A nanobody interface on a BrnT family toxin

An arginine on a strand of the target, a BrnT family toxin from Pseudomonadota, places a positive charge beside a surface rich in isoleucine and valine. The binder facing this site is a nanobody, and residues are numbered sequentially along each chain rather than by an antibody convention. All structures and binding outcomes here are computed predictions, and none has been measured.

Target sequence: MKITFDPHKNARNRQKQGIDLAEIEAVFYDPYAITIEDLDHDEERFVTIGQDHLGRVVIVAYHYRGNHELRVISARTAQRHERQHDEQEAHHARTR

Starting nanobody: DVQLVESGGGLVQPGGSLRLSCAYSGSNFIVYGVDWYRQAPGKERELVAGIRPTFTTPADSTNYADSVKGRFTISRDSAKNTVYLQMNSLKPEDTAVYYCNAEVLRGIEEYNYWGQGTQVTVSS

This is the structural model for those sequences.
Amino acid sequence: MKITFDPHKNARNRQKQGIDLAEIEAVFYDPYAITIEDLDHDEERFVTIGQDHLGRVVIVAYHYRGNHELRVISARTAQRHERQHDEQEAHHARTR
Amino acid sequence: DVQLVESGGGLVQPGGSLRLSCAYSGSNFIVYGVDWYRQAPGKERELVAGIRPTFTTPADSTNYADSVKGRFTISRDSAKNTVYLQMNSLKPEDTAVYYCNAEVLRGIEEYNYWGQGTQVTVSS
Repeated sequence: MKITFDPHKNARNRQKQGIDLAEIEAVFYDPYAITIEDLDHDEERFVTIGQDHLGRVVIVAYHYRGNHELRVISARTAQRHERQHDEQEAHHARTR
Repeated sequence: DVQLVESGGGLVQPGGSLRLSCAYSGSNFIVYGVDWYRQAPGKERELVAGIRPTFTTPADSTNYADSVKGRFTISRDSAKNTVYLQMNSLKPEDTAVYYCNAEVLRGIEEYNYWGQGTQVTVSS
């Protein structure tokens, strides 16, 4: 299995997220990582949350190209708290 | 879609116990954090307890408000998609509507989902 990414997307990902897409391979070998299919796109996409080589919990979006290539789209750290301080948000769960 | 349902609230005497449940349902999501909040009438909603996977071990990370530490225990049963709040040594000051809030990953986007709340009343 070959892991690839777009260099221009990697540059933006490093700038915005502090994560180099070349360095997240360890996430795919984390035995406690969880993967789901992302059904909100025309192509089959997957999202994996797990630990990278630096011990960060990261969220990686990717898709497969054929049988031999895993194409990484983006990666970022998991966020835990921003919405809980917004007293103006509705109390109902979003369901869509 | 993701839905959260709280249950287990009720009327209990001081010193009593209750176990609240927060059940989440839906497809194609990961719940990576659940918090319990409570809100008494006329007061701001306050954090009570939280639980999150560590993603490095099978164990979860937990945290508690000082006012409930030692009396409340948060736990998770991932097979049942449910988080529990065991509430022991209940006091009248614990009377509130209790809400669960789940941090959910669906696709690459993070969402917070709130339940409708369950009433806990501690009184003689």

In the starting model, the nanobody's I30 and Y32 in CDR1, F55 in CDR2 and L105 in CDR3 converge on target I49. Binder E110 forms a salt bridge with the arginine, target R76. Each variant is built from the running best and compared with it.

1. P53Y replaces a CDR2 proline that has no steady contact with the toxin. Against the target, it makes for a better predicted binder and becomes the running best. The tyrosine hydrogen-bonds to the backbone of target Y32 and lies against target Y32 and I34. The pose shifts, parting binder Y32 from target I49 and binder L105 from target V47, but the new anchor apparently outweighs these losses.

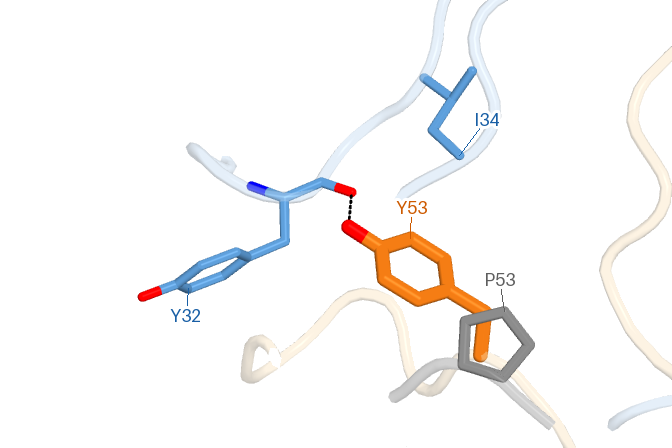
P53Y beside target Y32 and I34, with the old binder laid onto the new pose, the old side chain gray, the new one orange and target residues blue. Here and below, any dashes link polar atoms that lie close in one sampled model; the description keeps to bonds found in a majority of the models.

2. R52V+G107V changes a CDR2 arginine resting on target Q84 and a CDR3 glycine that grazes target I36, D38 and V47. The complex is predicted to be far looser than with the running best, and the pair is discarded. No reliable pose emerges. Losing the arginine's reach or crowding the glycine's position with a branched side chain could each be responsible.

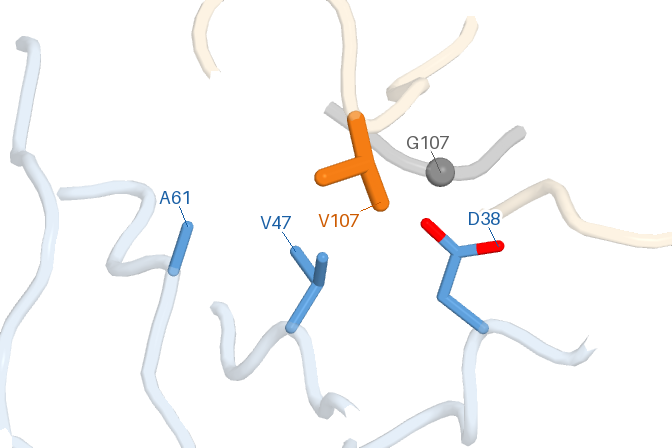
G107V with target D38, V47 and A61.

3. D35S removes a CDR1 carboxylate that forms a salt bridge with target R80. The variant is expected to bind far less avidly than the running best and is dropped. It cannot be placed on the toxin with confidence. The negative charge may matter, although its role could lie in supporting the nanobody's own loops as much as in this particular bridge.

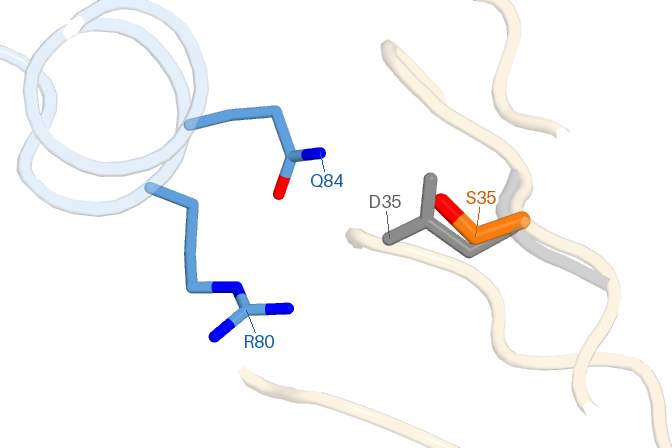
D35S laid onto the earlier design's pose, with target R80 and Q84.

4. I108M alters a CDR3 residue whose backbone hydrogen-bonds to target R76. Set against the running best, the variant shows superior predicted binding and is carried forward. In a shifted pose, methionine keeps that bond and adds packing against target V47, I59, A61 and R76. Its longer, unbranched side chain probably reaches a largely nonpolar patch that isoleucine leaves uncovered.

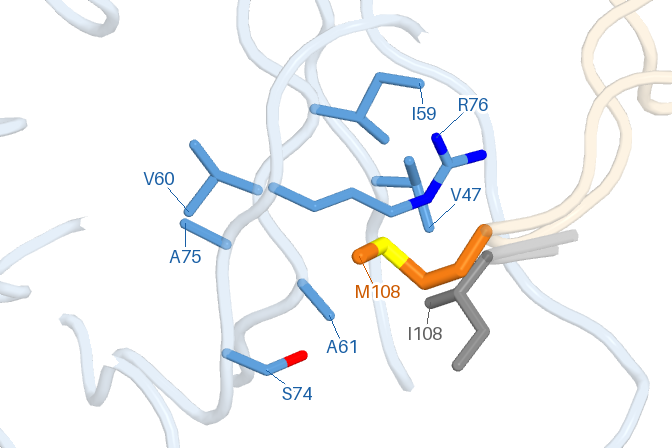
I108M among target V47, I59, V60, A61, S74, A75 and R76.

5. I30F enlarges a CDR1 residue lying on target I34 and I36. The replacement makes for a better binder in the prediction and is retained. The ring meets target I34 and I49 as the pose moves. Binder Y32 regains target I49, binder T57 hydrogen-bonds to target Y32, and binder R52 leaves the like charge of target R80. Binder F55 trades target I34 for Q51, which binder T56 releases. The benefit may owe as much to this rearrangement as to the ring itself.

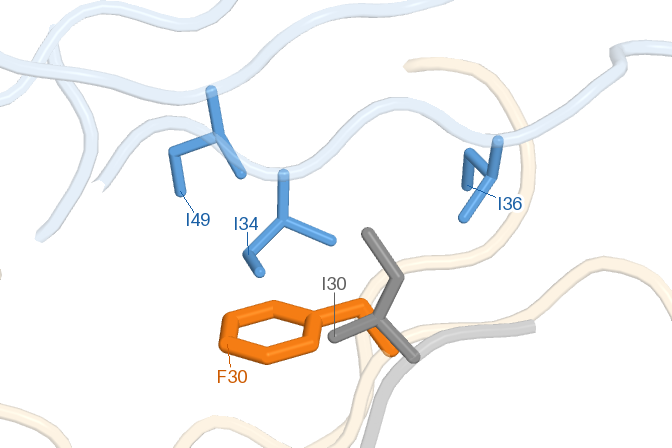
I30F with target I34, I36 and I49.

6. T56S+P58G trims two CDR2 residues, a threonine that brushes target Y32 and Q51 and a proline now without a steady partner. The modelled complex is likely tighter than with the running best, so both replacements stay. Serine keeps the same faint contacts and glycine just reaches target Y32, while a shift separates binder F30 from target I49 and breaks the hydrogen bond from binder T57. These contacts do not explain the gain. A more flexible loop might, but neither replacement can be credited alone.

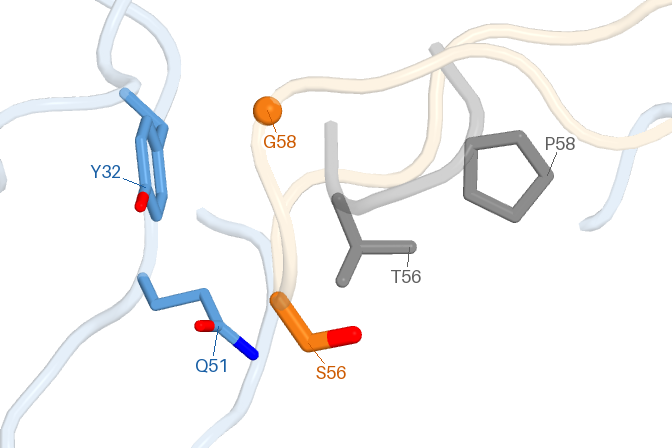
T56S+P58G beside target Y32 and Q51.

7. F29I exchanges an aromatic side chain for an aliphatic one in CDR1, where phenylalanine only skims target I36. The variant is predicted to bind about as well as the running best, which stands. Isoleucine touches the same residue just as lightly, suggesting that the ring adds little at this margin of the interface.

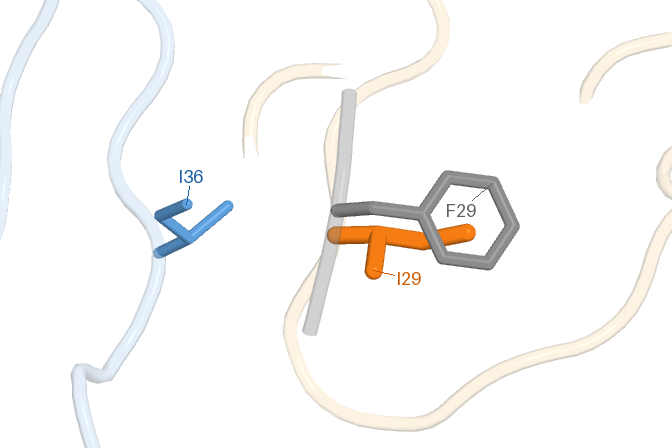
F29I beside target I36.

8. F55H replaces the CDR2 ring that covers target I49, G50, Q51 and V57. Compared with the running best, its computed binding is inferior, and phenylalanine is kept. Histidine still meets target I49, Q51 and V57 but loses G50. A smaller, more polar ring is probably a poorer match for this mostly nonpolar surface, where its nitrogens would have to give up water.

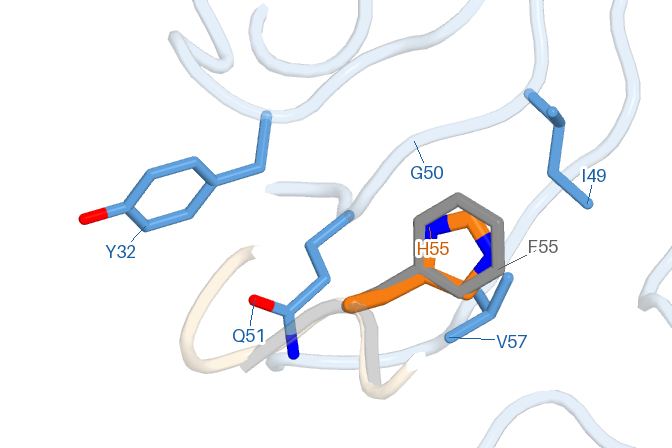
F55H with target Y32, I49, G50, Q51 and V57, the old binder laid onto the new pose.

9. F29L+M108Y changes the phenylalanine at the edge of target I36 and the methionine now seated on target V47, I59, A61, A75 and R76. The pair leaves predicted binding essentially unchanged and is not adopted. Leucine remains peripheral. Tyrosine keeps the backbone bond to target R76, gives up target V47, and adds hydrogen bonds to target S74 and the backbone of A75 and R76. The patch seems to accept another large, uncharged residue, and the added bonds may merely replace those made with water.

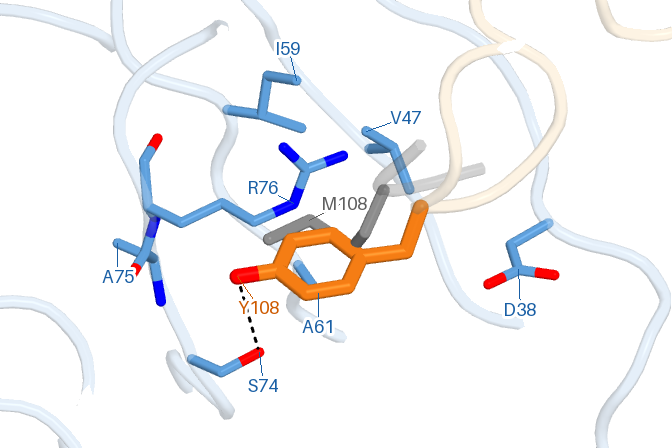
M108Y among target D38, V47, I59, A61, S74, A75 and R76.

10. N28R+Y113N alters a CDR1 asparagine lying against target E37 and L39 and a CDR3 tyrosine with no lasting target contact. The complex is expected to be much looser than with the running best, and neither replacement is kept. No dependable pose results, even though the nearby glutamate might seem to invite an arginine. The arginine may be too bulky, or the lost ring may have supported CDR3, and the paired change cannot distinguish these causes.

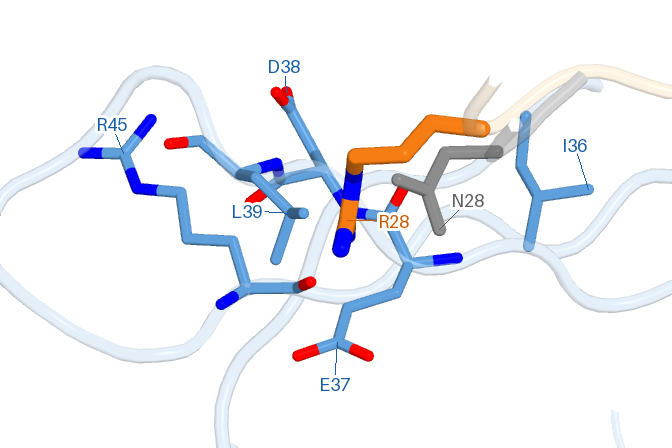
N28R laid onto the earlier design's pose, with target I36, E37, D38, L39 and R45.

11. S56G+G107E changes two residues in light contact, the CDR2 serine with target Y32 and Q51 and the CDR3 glycine with target I36, D38 and V47. The variant is predicted to bind less avidly than the running best and is set aside. Binder G56 keeps the faint contacts, whereas E107 presses on target D38 and brings its charge near both D38 and D40. As the pose shifts, binder F55 loses target G50 and binder E110 loses target I59. Repulsion between carboxylates is a plausible cause, though S56G may contribute.

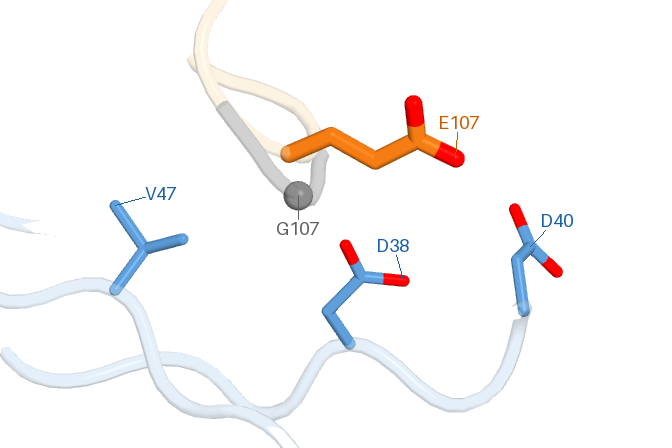
G107E with target D38, D40 and V47.

12. Y111L replaces a CDR3 tyrosine that makes no consistent contact with the toxin. Set against the running best, its modelled binding is indistinguishable, and tyrosine stays. Leucine likewise finds no steady partner, so neither the ring nor its hydroxyl appears necessary here.

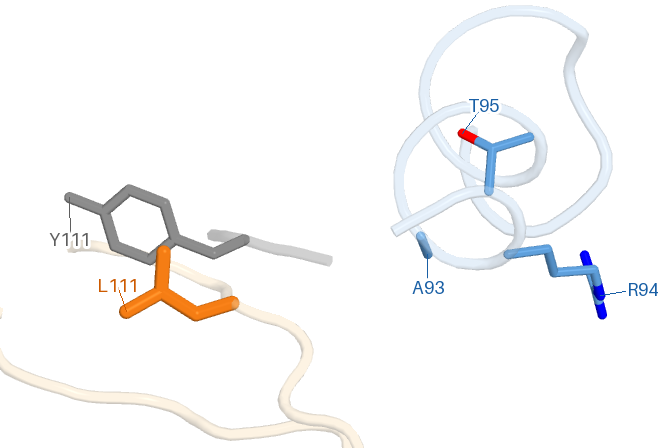
Y111L with target A93, R94 and T95.

13. D35E lengthens the CDR1 aspartate, which in the present pose no longer holds any steady target contact. It makes for a binder of about the same predicted strength and is not taken up. Glutamate only grazes target Q84. Read alongside D35S, this suggests that the charge matters more than the length, although the two replacements are made in different backgrounds.

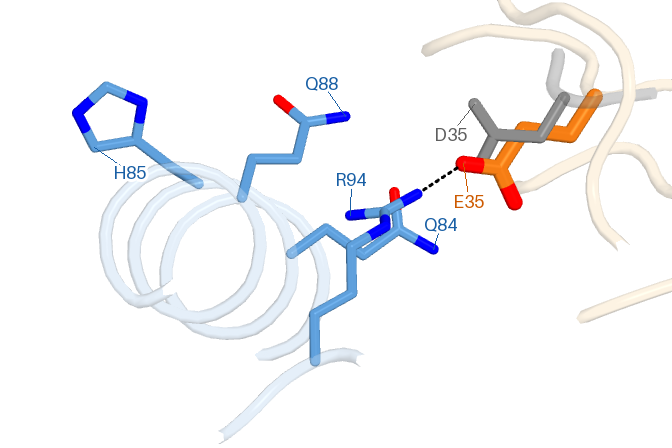
D35E with target Q84, H85, Q88 and R94.

14. Y53V shortens the CDR2 residue that hydrogen-bonds to the backbone of target Y32 and leans on target I34. The computed complex is likely looser than with the running best, so tyrosine remains. Valine makes no stable contact, and a new backbone hydrogen bond from binder T57 to target Y32 does not appear to compensate. Like the original proline, valine presumably lacks both the reach and the hydroxyl that this position uses.

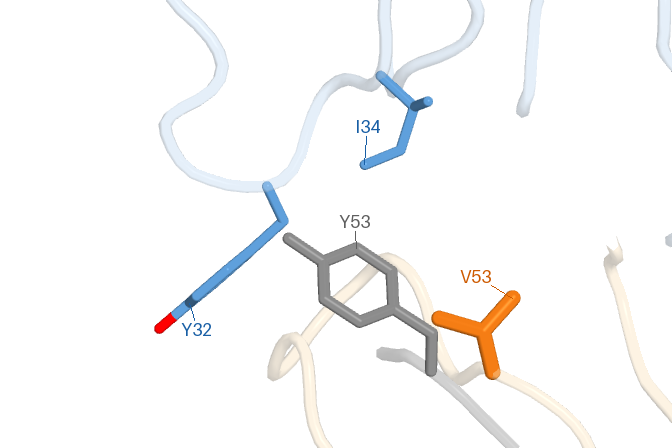
Y53V beside target Y32 and I34.

15. Y113F removes the hydroxyl from a CDR3 tyrosine without a steady partner on the target. The variant is expected to bind about as well as the running best, which is retained. The pose shifts, but phenylalanine does not engage the toxin either. The hydroxyl seems dispensable, while the need for a ring remains unsettled.

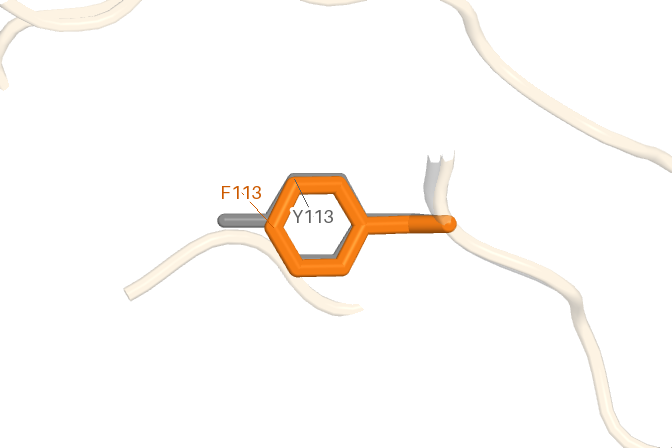
Y113F with the old binder laid onto the new pose and no target residue near enough to be drawn.

16. Y32R puts a charge in place of the nanobody's CDR1 tyrosine, which rests against target I49 and H81. Beside the running best, its predicted binding is far inferior, and it is rejected. With no trustworthy pose, new contacts cannot be assigned. The likely difficulty is the loss of aromatic packing, together with the cost of burying a charge next to an isoleucine.

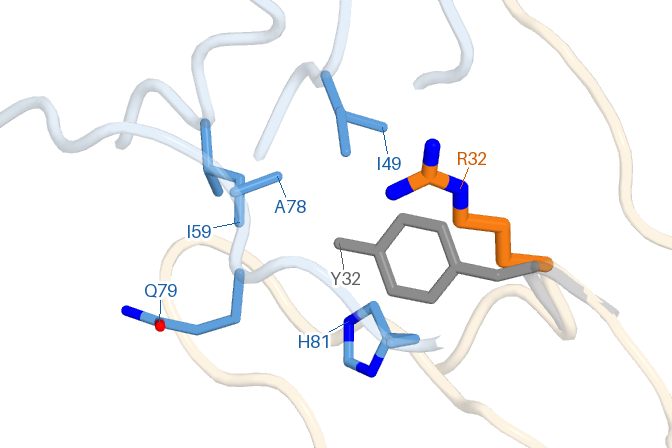
Binder Y32R laid onto the earlier design's pose, with target I49, I59, A78, Q79 and H81.

17. M108E+Y111P changes two CDR3 residues, the methionine covering target V47, I59, A61, A75 and R76 and a tyrosine lacking steady contact. Against the target, the pair makes for a far worse predicted binder and is discarded. No convincing pose is obtained. A carboxylate may be ill suited to the nonpolar patch despite the neighbouring arginine, and proline may distort the loop beside binder E110 in a way that leucine does not. Either could account for the loss.

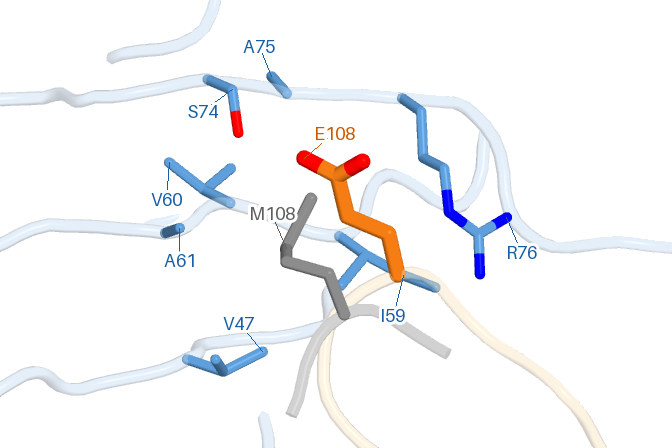
M108E laid onto the earlier design's pose, with target V47, I59, V60, A61, S74, A75 and R76.

The best design overall is variant 6, which carries I30F+P53Y+T56S+P58G+I108M. Its interface is modelled with confidence, and it is predicted to bind far better than the starting nanobody.

Final sequence: DVQLVESGGGLVQPGGSLRLSCAYSGSNFFVYGVDWYRQAPGKERELVAGIRYTFSTGADSTNYADSVKGRFTISRDSAKNTVYLQMNSLKPEDTAVYYCNAEVLRGMEEYNYWGQGTQVTVSS

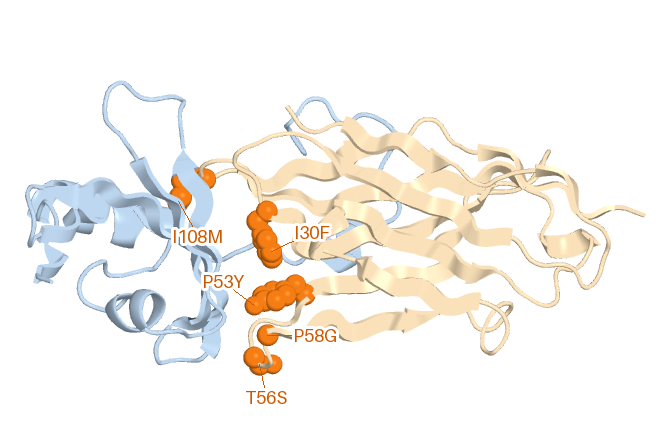
The whole final complex, with the target pale blue, the binder pale orange and the side chains that differ from the start as orange spheres.

For this target, the predictions favor large, uncharged side chains spread over the nonpolar strands. Binder F30 and Y53 cover target I34, with the tyrosine also bonding to the backbone of target Y32. Binder Y32, F55 and L105 surround target I49, and phenylalanine is preferred to histidine at 55. Position 108 needs enough reach to cover target I59 and A61, which methionine supplies and tyrosine apparently can too. Polar contacts border this core, notably those of binder E110 with target R76 and the backbone of Q79, although the roles of binder E110 and L105 rest on modelled contacts alone. The small residues S56 and G58 are favored as a pair, while binder positions 29, 111 and 113 tolerate the nonpolar exchanges F29I, Y111L and Y113F without benefit.

The predictions argue against shortening binder Y53, placing arginine at binder position 32, or removing the acid at 35. Less certainly, because the evidence comes from paired replacements, they favor keeping binder N28, R52, G107 and a ring at 113, and avoiding proline at 111. The same caution applies to glutamate at binder position 107, where it faces the target's aspartates, and at 108, where it would meet a mostly nonpolar surface.